# Tuning an antibody Fv against a Clp protease N-terminal domain

The target is a Clp protease N-terminal domain-containing protein from Gammaproteobacteria. The site is a mostly helical surface on which acidic side chains lie beside exposed hydrophobic ones.

Target sequence: MLRRLNPYCARAMEGAASLCQTRAHAEILPEHWLLKLLEQGEGDLTVLARRYEWDMDAIWQDLLNFLEKLPRSVRSRPQLSDSTQTLMQDAWLRASLAGEEQIRSIHLLMALVDRQSLVRCDGLWPLLTLGVS

Starting Fv: VH: DVQLQESGPSLVKPSQTLSLTCSVTGDSVSRGGWSWIRKFPGNRLEYMGYVRRKDRTQYNPSLKSRISITRDTSKNQYYLDLNSVTTEDTATYYCANHKGSYWGQGTLVTVSA VL: DIVLTQSPATLSVTPGNSVSLSCRASQSVEFFLHWYQQKSHESPRLLIKYADELVSGIPSRFRGRGRGTRFRLSINSVETEDFGMYFCQQRRFAPRTFGGGTKLEIK

Computed backbone of the complex, before any changes:
């Protein structure tokens, strides 16, 4: 499944794993991945943020605040959370049905819009629900 | 066409509370985020804080025990309250949207006995 | 707090020449950096969002670039209306902080 990510999404996932290692978080959550996608400042998510005039630094601050509150007691190699795995599977289904061979950040966003329970950071949803239709 | 306008006293005595109002037209204070920024003599800008939907606030830690930013959606206004002012709080106060794309004209507040 | 160091403090220029203003962050702010202009007796005006995005209505002679800790604002062929203060602002970490400013003045 990770091999299906385009370079942009794959680089963000590597950053998310590194962040989890540094912060001693046990699982790579969708919120870690989203933070790294926004941090990169390129790709479909950035284009959509500009087009719909999302308040990107409000989203950024909410993600940072959420991640800061996570438990920090685990020092093991981080694993993908169930939510992150489901997000990847849903995004792959969307890419596949659109005839694409790689998961792009638009596929991740649409999968989140369709299954909002995959994220726990409650500051995201008003902004994401105003996104692409 | 979004416009912001500060109003409030231009002179405040030490130890009192500085209270300012920002009136917003062309947008609703119920959406987005709304900030206060001040400029000290000598051109130093300080971000004071903001309020946004669900009345979430974030304040500059240098002001945390003294500052309150609130809003009134029925009047389409938001407010700054800064308690226990000293002469070091003398500055031009600006309201601005969180994105920084719209600013009020600024109001000079002098703290003097 | 993230410290933004702007240089030079004052920059004298003849209209028609080009200038470049510097902003350096004490730690990486990625691209979360805005540029503002403030003329005498006016409010700050947002010029550049997120390091390099020109705001609608701002003349194309303004250009931002940079990422991480080093940023520049360029003004090609300075016009008389461009004189004033220029501030960078980081938005990656709370509290948001401003640089000390660069005064652009007529030579």

All structures and outcomes described here come from computation rather than measurement. Antibody residues carry the prefix H: or L: for the heavy or light chain, and unprefixed residues belong to the target. Numbering is sequential along each chain.

In the starting model, heavy-chain arginines pair with Asp62 and Asp122, while L:Arg91 and L:Arg96 pair with Asp57. Light-chain aromatic rings rest against Met56 and Trp60. Each mutant is made from, and compared with, the best design so far, called the parent sequence.

## 1. Mutant H:R56K

With H:R56K, the antibody is predicted to bind on par with the parent sequence. In CDR-H2, H:Arg56 forms salt bridges with Asp62 and Asp122. Lysine keeps the positive charge, which may suffice, but the mutant cannot be placed reliably enough to tell. Arginine stays.

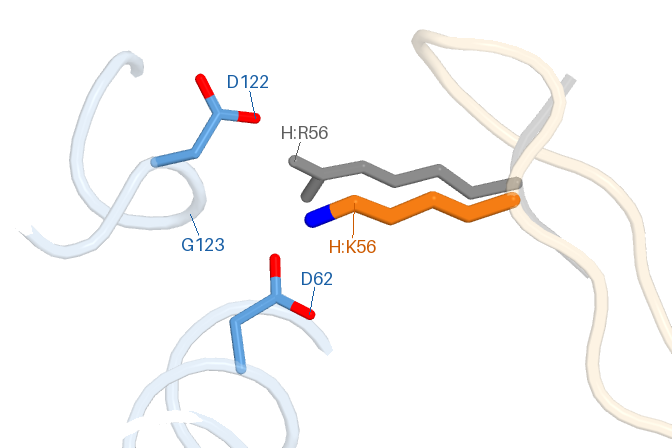
H:R56K beside Asp62, Asp122 and Gly123, with the old side chain gray, the new one orange and target residues blue. Here and below, any dashes link polar atoms that lie close in one sampled model; the text follows the consensus of the predictions, so the two can differ.

## 2. Mutant L:E30R

If L:E30R is made, the antibody is expected to bind about equally well. L:Glu30, in CDR-L1, lies against the like-charged Glu39. Arginine turns this into a salt bridge, while H:His98 gains packing on Ala58 and L:Phe32 on Asp57. These attractive contacts bring no clear advantage, and the replacement is dropped.

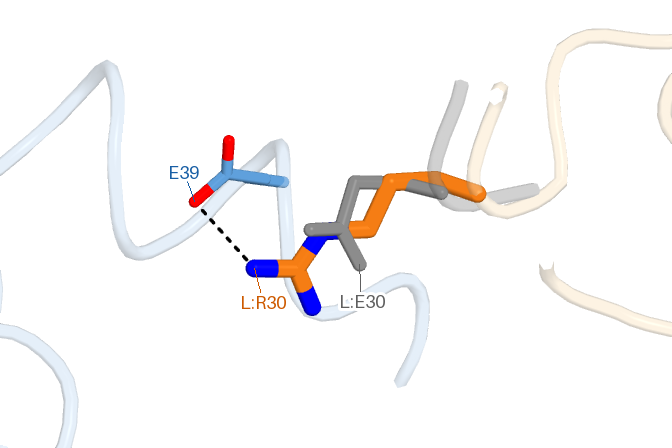
L:E30R beside the target's Glu39.

## 3. Mutant L:R92H

Computationally, the L:R92H mutant binds less well than the parent sequence. In CDR-L3, L:Arg92 pairs with Glu39, lies against Trp60 and makes backbone hydrogen bonds to Trp60 and Gln61. Histidine's mostly neutral ring may suit this space poorly, although its contacts cannot be modelled with confidence. The parent sequence stands.

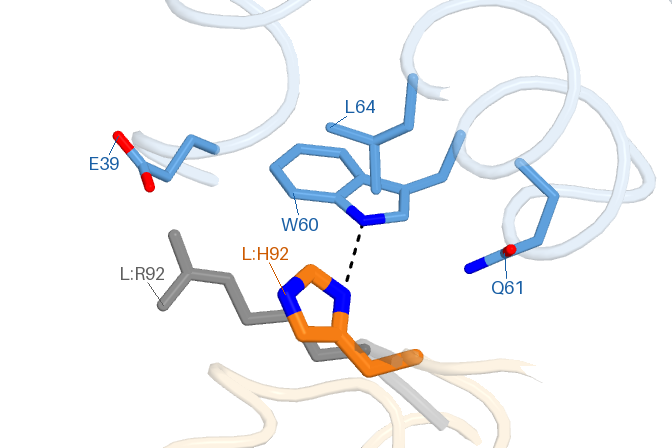
L:R92H with Glu39, Trp60, Gln61 and Leu64.

## 4. Mutant H:R52W/L:F32W

For predicted binding, H:R52W/L:F32W is detrimental. The pair removes the CDR-H2 charge that meets Asp62 and enlarges the CDR-L1 ring that rests on Trp60. Either lost attraction or crowding could be responsible, but no dependable structure emerges and neither replacement is tested alone. Both are discarded.

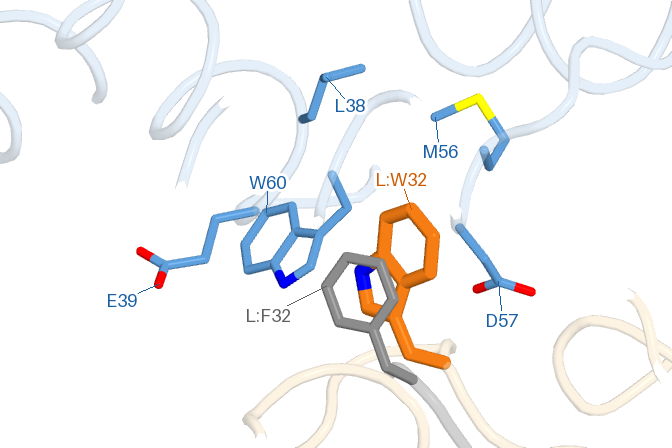
L:F32W with Leu38, Glu39, Met56, Asp57 and Trp60.

## 5. Mutant L:F31Y

The model suggests that L:F31Y greatly enhances recognition of the target. L:Phe31, in CDR-L1, contacts Glu39, Gly41 and Met56. Tyrosine settles against Leu38, Glu39 and Gly41 and hydrogen-bonds to the Leu38 backbone. Its hydroxyl probably anchors the ring while adding little bulk. This mutant becomes the parent sequence.

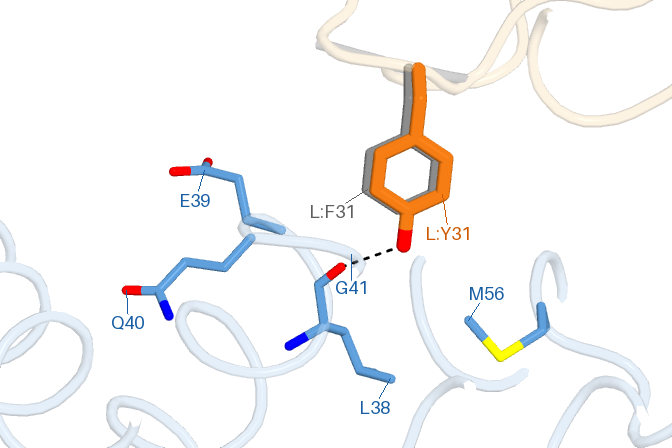
L:F31Y with Leu38, Glu39, Gln40, Gly41 and Met56.

## 6. Mutant H:Y50L/L:F32M

With H:Y50L/L:F32M, the antibody is predicted to be a far poorer binder. H:Tyr50, in CDR-H2, only grazes Gln61, whereas L:Phe32 lies against Trp60. Both replacements remove aromatic rings, which may support packing or loop shape. The mutant's placement is uncertain and the effects cannot be separated, so neither is kept.

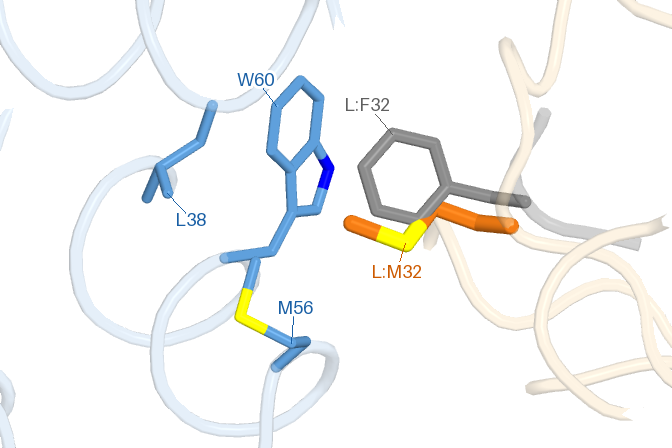
L:F32M with Leu38, Met56 and Trp60.

## 7. Mutant L:Y31W

If L:Y31W is made, binding is expected to weaken. Tryptophan retains tyrosine's hydrogen bond to the Leu38 backbone, adds another to the Glu39 backbone, and extends the packing to Gln40 and Met56. H:Arg53 also gains contact with Trp125. These additions do not explain the loss, and they show that a richer contact pattern need not be a better one. Tyrosine stays.

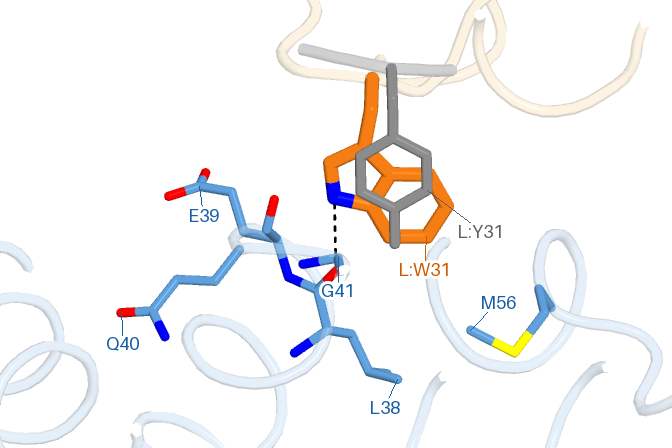
L:Y31W with Leu38, Glu39, Gln40, Gly41 and Met56.

## 8. Mutant H:R53W

Computationally, the H:R53W mutant binds comparably to the parent sequence. H:Arg53, in CDR-H2, only brushes Asp122, Gly123 and Pro126. Tryptophan lies against Gly123, Trp125 and Pro126, but covering this patch apparently adds little. The replacement is not carried forward.

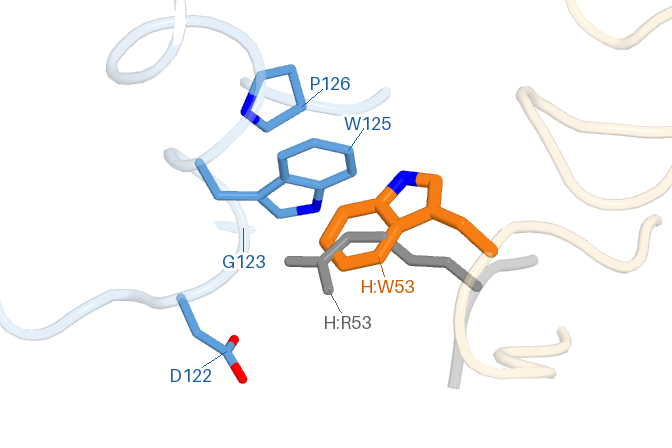
H:R53W with Asp122, Gly123, Trp125 and Pro126.

## 9. Mutant H:Y50I/L:R92L

For modelled binding, H:Y50I/L:R92L is strongly detrimental. Isoleucine replaces the ring near Gln61, and leucine cannot reproduce the salt bridge from L:Arg92 to Glu39. No reliable complex is obtained. Both mutants that alter H:Tyr50 fare badly, hinting at a structural role, but each has another replacement that could be responsible. The parent sequence is unchanged.

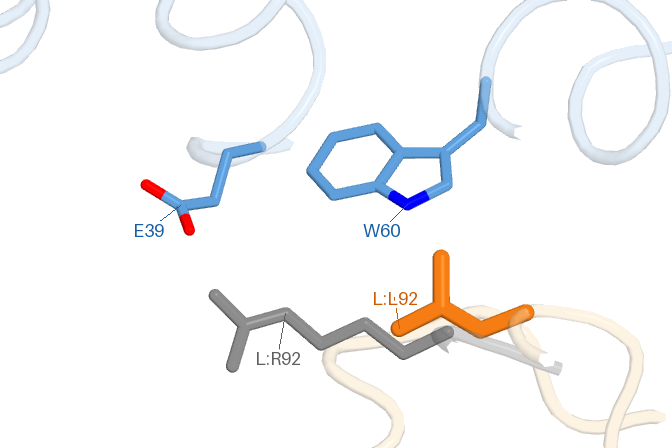
L:R92L with Glu39 and Trp60.

## 10. Mutant L:Y50S

The model suggests that L:Y50S severely hinders recognition. In CDR-L2, L:Tyr50 rests on Met56 and hydrogen-bonds to Asp57. Serine keeps a hydroxyl but is probably too short for either role, although the mutant's geometry remains uncertain. Tyrosine is retained.

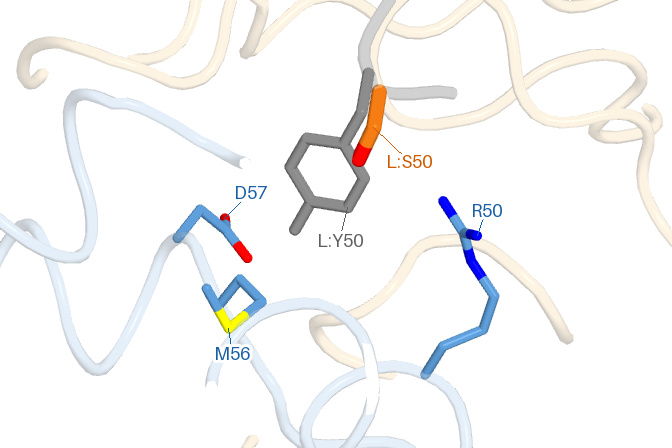
L:Y50S with Arg50, Met56 and Asp57.

## 11. Mutant H:H98R

With H:H98R, the antibody is predicted to bind better than the parent sequence. H:His98, in CDR-H3, scarcely reaches Asp55, Asp57 and Ala58. Arginine forms salt bridges with Asp55 and Asp57 and packs against Ala58, so its length and charge appear well suited to this acidic patch. Elsewhere, L:Phe32 gains contact with Asp57, and L:Tyr50 gains a hydrogen bond to the Met56 backbone. The replacement joins the parent sequence.

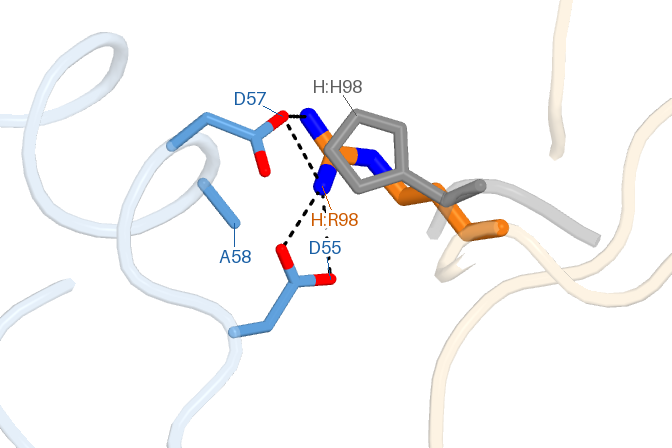
H:H98R with Asp55, Asp57 and Ala58.

## 12. Mutant L:E30L/L:R92A

If L:E30L/L:R92A is made, the antibody is expected to bind better. L:Leu30 removes the negative charge beside Glu39 and packs against Glu39 and Trp60. L:Ala92 gives up arginine's salt bridge to Glu39 and its packing on Trp60, but keeps the backbone hydrogen bond to Trp60. L:Phe93 gains contact with Trp60, while L:Tyr31 loses contact with Glu39.

One interpretation is that arginine becomes dispensable once the antibody's glutamate is gone, leaving hydrophobic side chains to gather around Trp60. Neither replacement can be credited alone, and both enter the parent sequence.

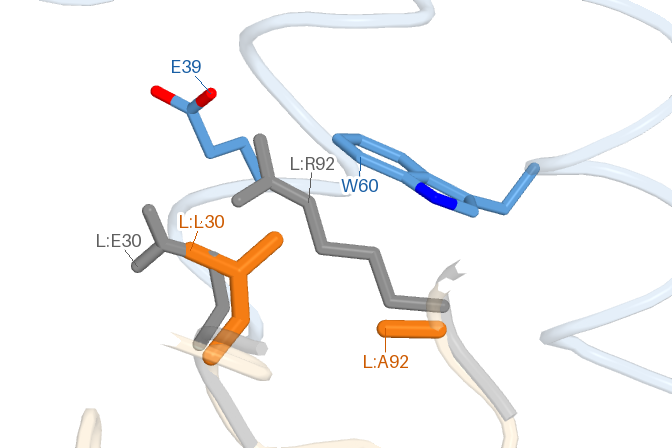
L:E30L/L:R92A with Glu39 and Trp60.

## 13. Mutant H:K54G

Computationally, the H:K54G mutant binds much like the parent sequence. Glycine removes a CDR-H2 salt bridge to Asp122, and L:Phe93 loses its contact with Trp60. The bridge may be expendable because H:Arg56 also pairs with Asp122. With nothing gained, lysine stays.

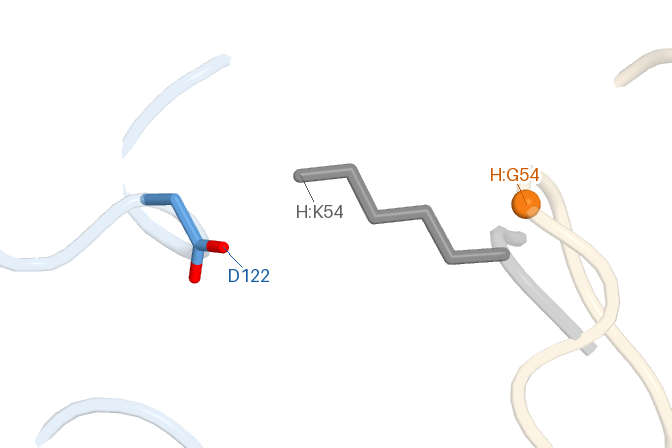
H:K54G beside Asp122.

## 14. Mutant L:F32R

For predicted binding, L:F32R is highly detrimental. L:Phe32 packs against Met56, Asp57 and Trp60. Arginine keeps the Trp60 contact, hydrogen-bonds to the Leu38 backbone and pairs with Asp57. L:Tyr50 gains packing on Asp57, but H:Arg98 loses its salt bridge there. The new charge probably competes for an aspartate already well served by arginines, while sacrificing aromatic packing. Phenylalanine is retained.

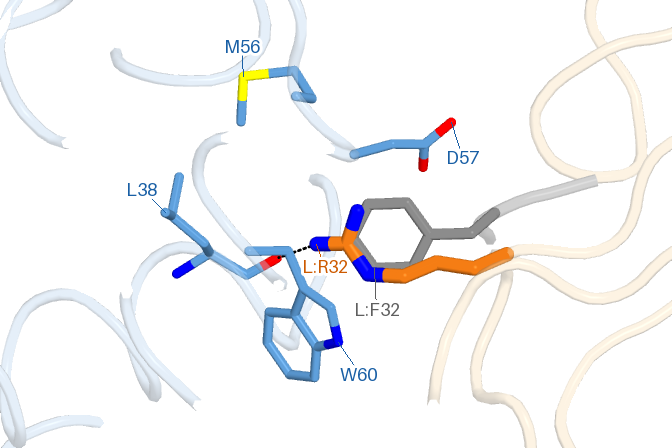
L:F32R with Leu38, Met56, Asp57 and Trp60.

## 15. Mutant L:D52Y

The model suggests that L:D52Y has little effect on recognition. L:Asp52, in CDR-L2, forms a salt bridge with Arg50. Tyrosine instead hydrogen-bonds to that residue and lies against it, apparently an even exchange. Aspartate stays.

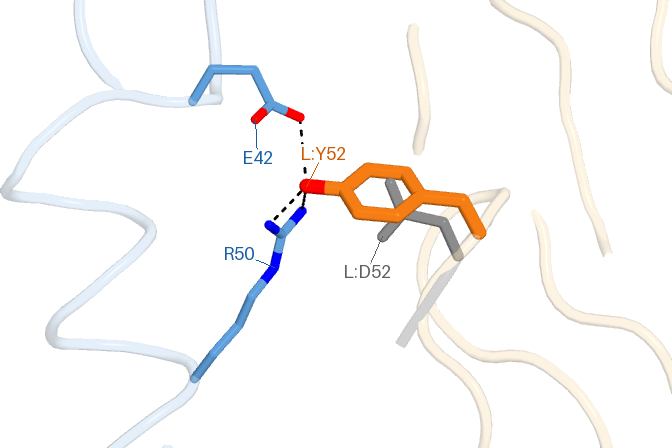
L:D52Y with Glu42 and Arg50.

## 16. Mutant L:D52Y/L:A94P

With L:D52Y/L:A94P, predicted binding is on par with the parent sequence. Here tyrosine makes no persistent target contact, and proline in CDR-L3 only skims Gln61, as alanine does. The salt bridge from L:Asp52 to Arg50 therefore seems dispensable, perhaps because L:Glu53 also engages Arg50. Neither replacement is adopted.

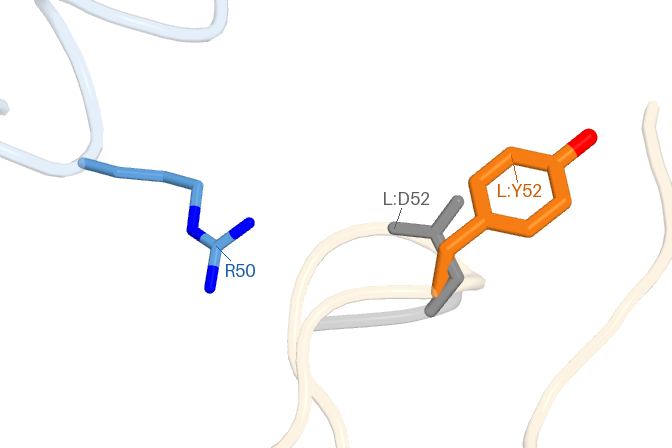
L:D52Y beside Arg50.

## 17. Mutant H:Q58A

If H:Q58A is made, the antibody is expected to bind about as well as before. H:Gln58, in CDR-H2, makes marginal contact with Gln61, and alanine makes no lasting contact. The side chain appears to contribute little, and the parent sequence stands.

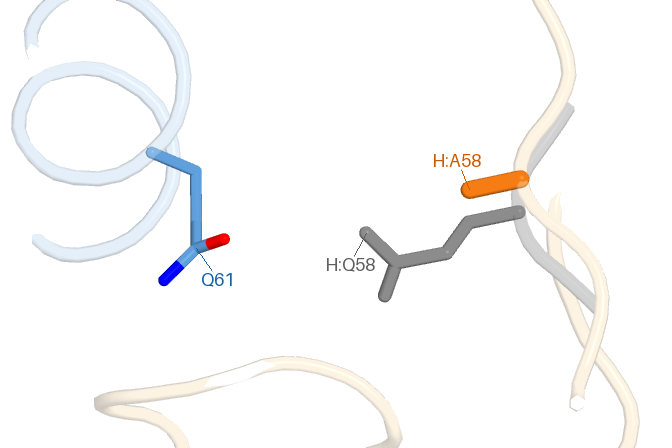
H:Q58A beside Gln61.

## The final design and what the target favors

The best design is mutant 12, which carries H:H98R/L:E30L/L:F31Y/L:R92A. It is predicted to bind far better than the starting Fv, and its interface is modelled with confidence.

Final Fv: VH: DVQLQESGPSLVKPSQTLSLTCSVTGDSVSRGGWSWIRKFPGNRLEYMGYVRRKDRTQYNPSLKSRISITRDTSKNQYYLDLNSVTTEDTATYYCANRKGSYWGQGTLVTVSA VL: DIVLTQSPATLSVTPGNSVSLSCRASQSVLYFLHWYQQKSHESPRLLIKYADELVSGIPSRFRGRGRGTRFRLSINSVETEDFGMYFCQQRAFAPRTFGGGTKLEIK

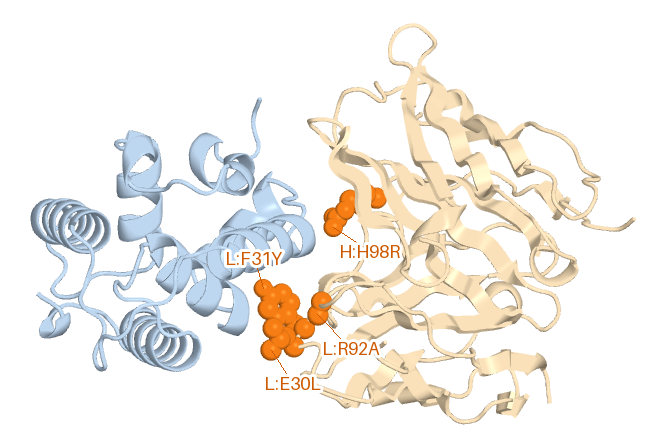
The final complex, with the target pale blue, the antibody pale orange and side chains that differ from the start as orange spheres.

The predictions favor an aromatic light-chain surface over Leu38, Met56 and Trp60. L:Tyr31 and L:Tyr50 combine ring packing with hydrogen bonds, and L:Phe32 spans Met56, Asp57 and Trp60. Beside Trp60, hydrophobic L:Leu30 and small L:Ala92 are favored as a pair.

They also favor long, positive side chains at the acidic patch, where H:Arg98 reaches Asp55 and joins L:Arg91 and L:Arg96 at Asp57. By contrast, H:Arg53, H:Lys54, H:Arg56, H:Gln58, L:Asp52 and L:Ala94 tolerate the replacements tried without improving.

The predictions disfavor enlarging L:Tyr31 to tryptophan, shortening L:Tyr50 to serine, replacing L:Phe32 with arginine, or placing histidine at L:92. Keeping H:Tyr50 and H:Arg52 is prudent, although the evidence comes only from double mutants. A new contact is worth judging together with whatever it displaces.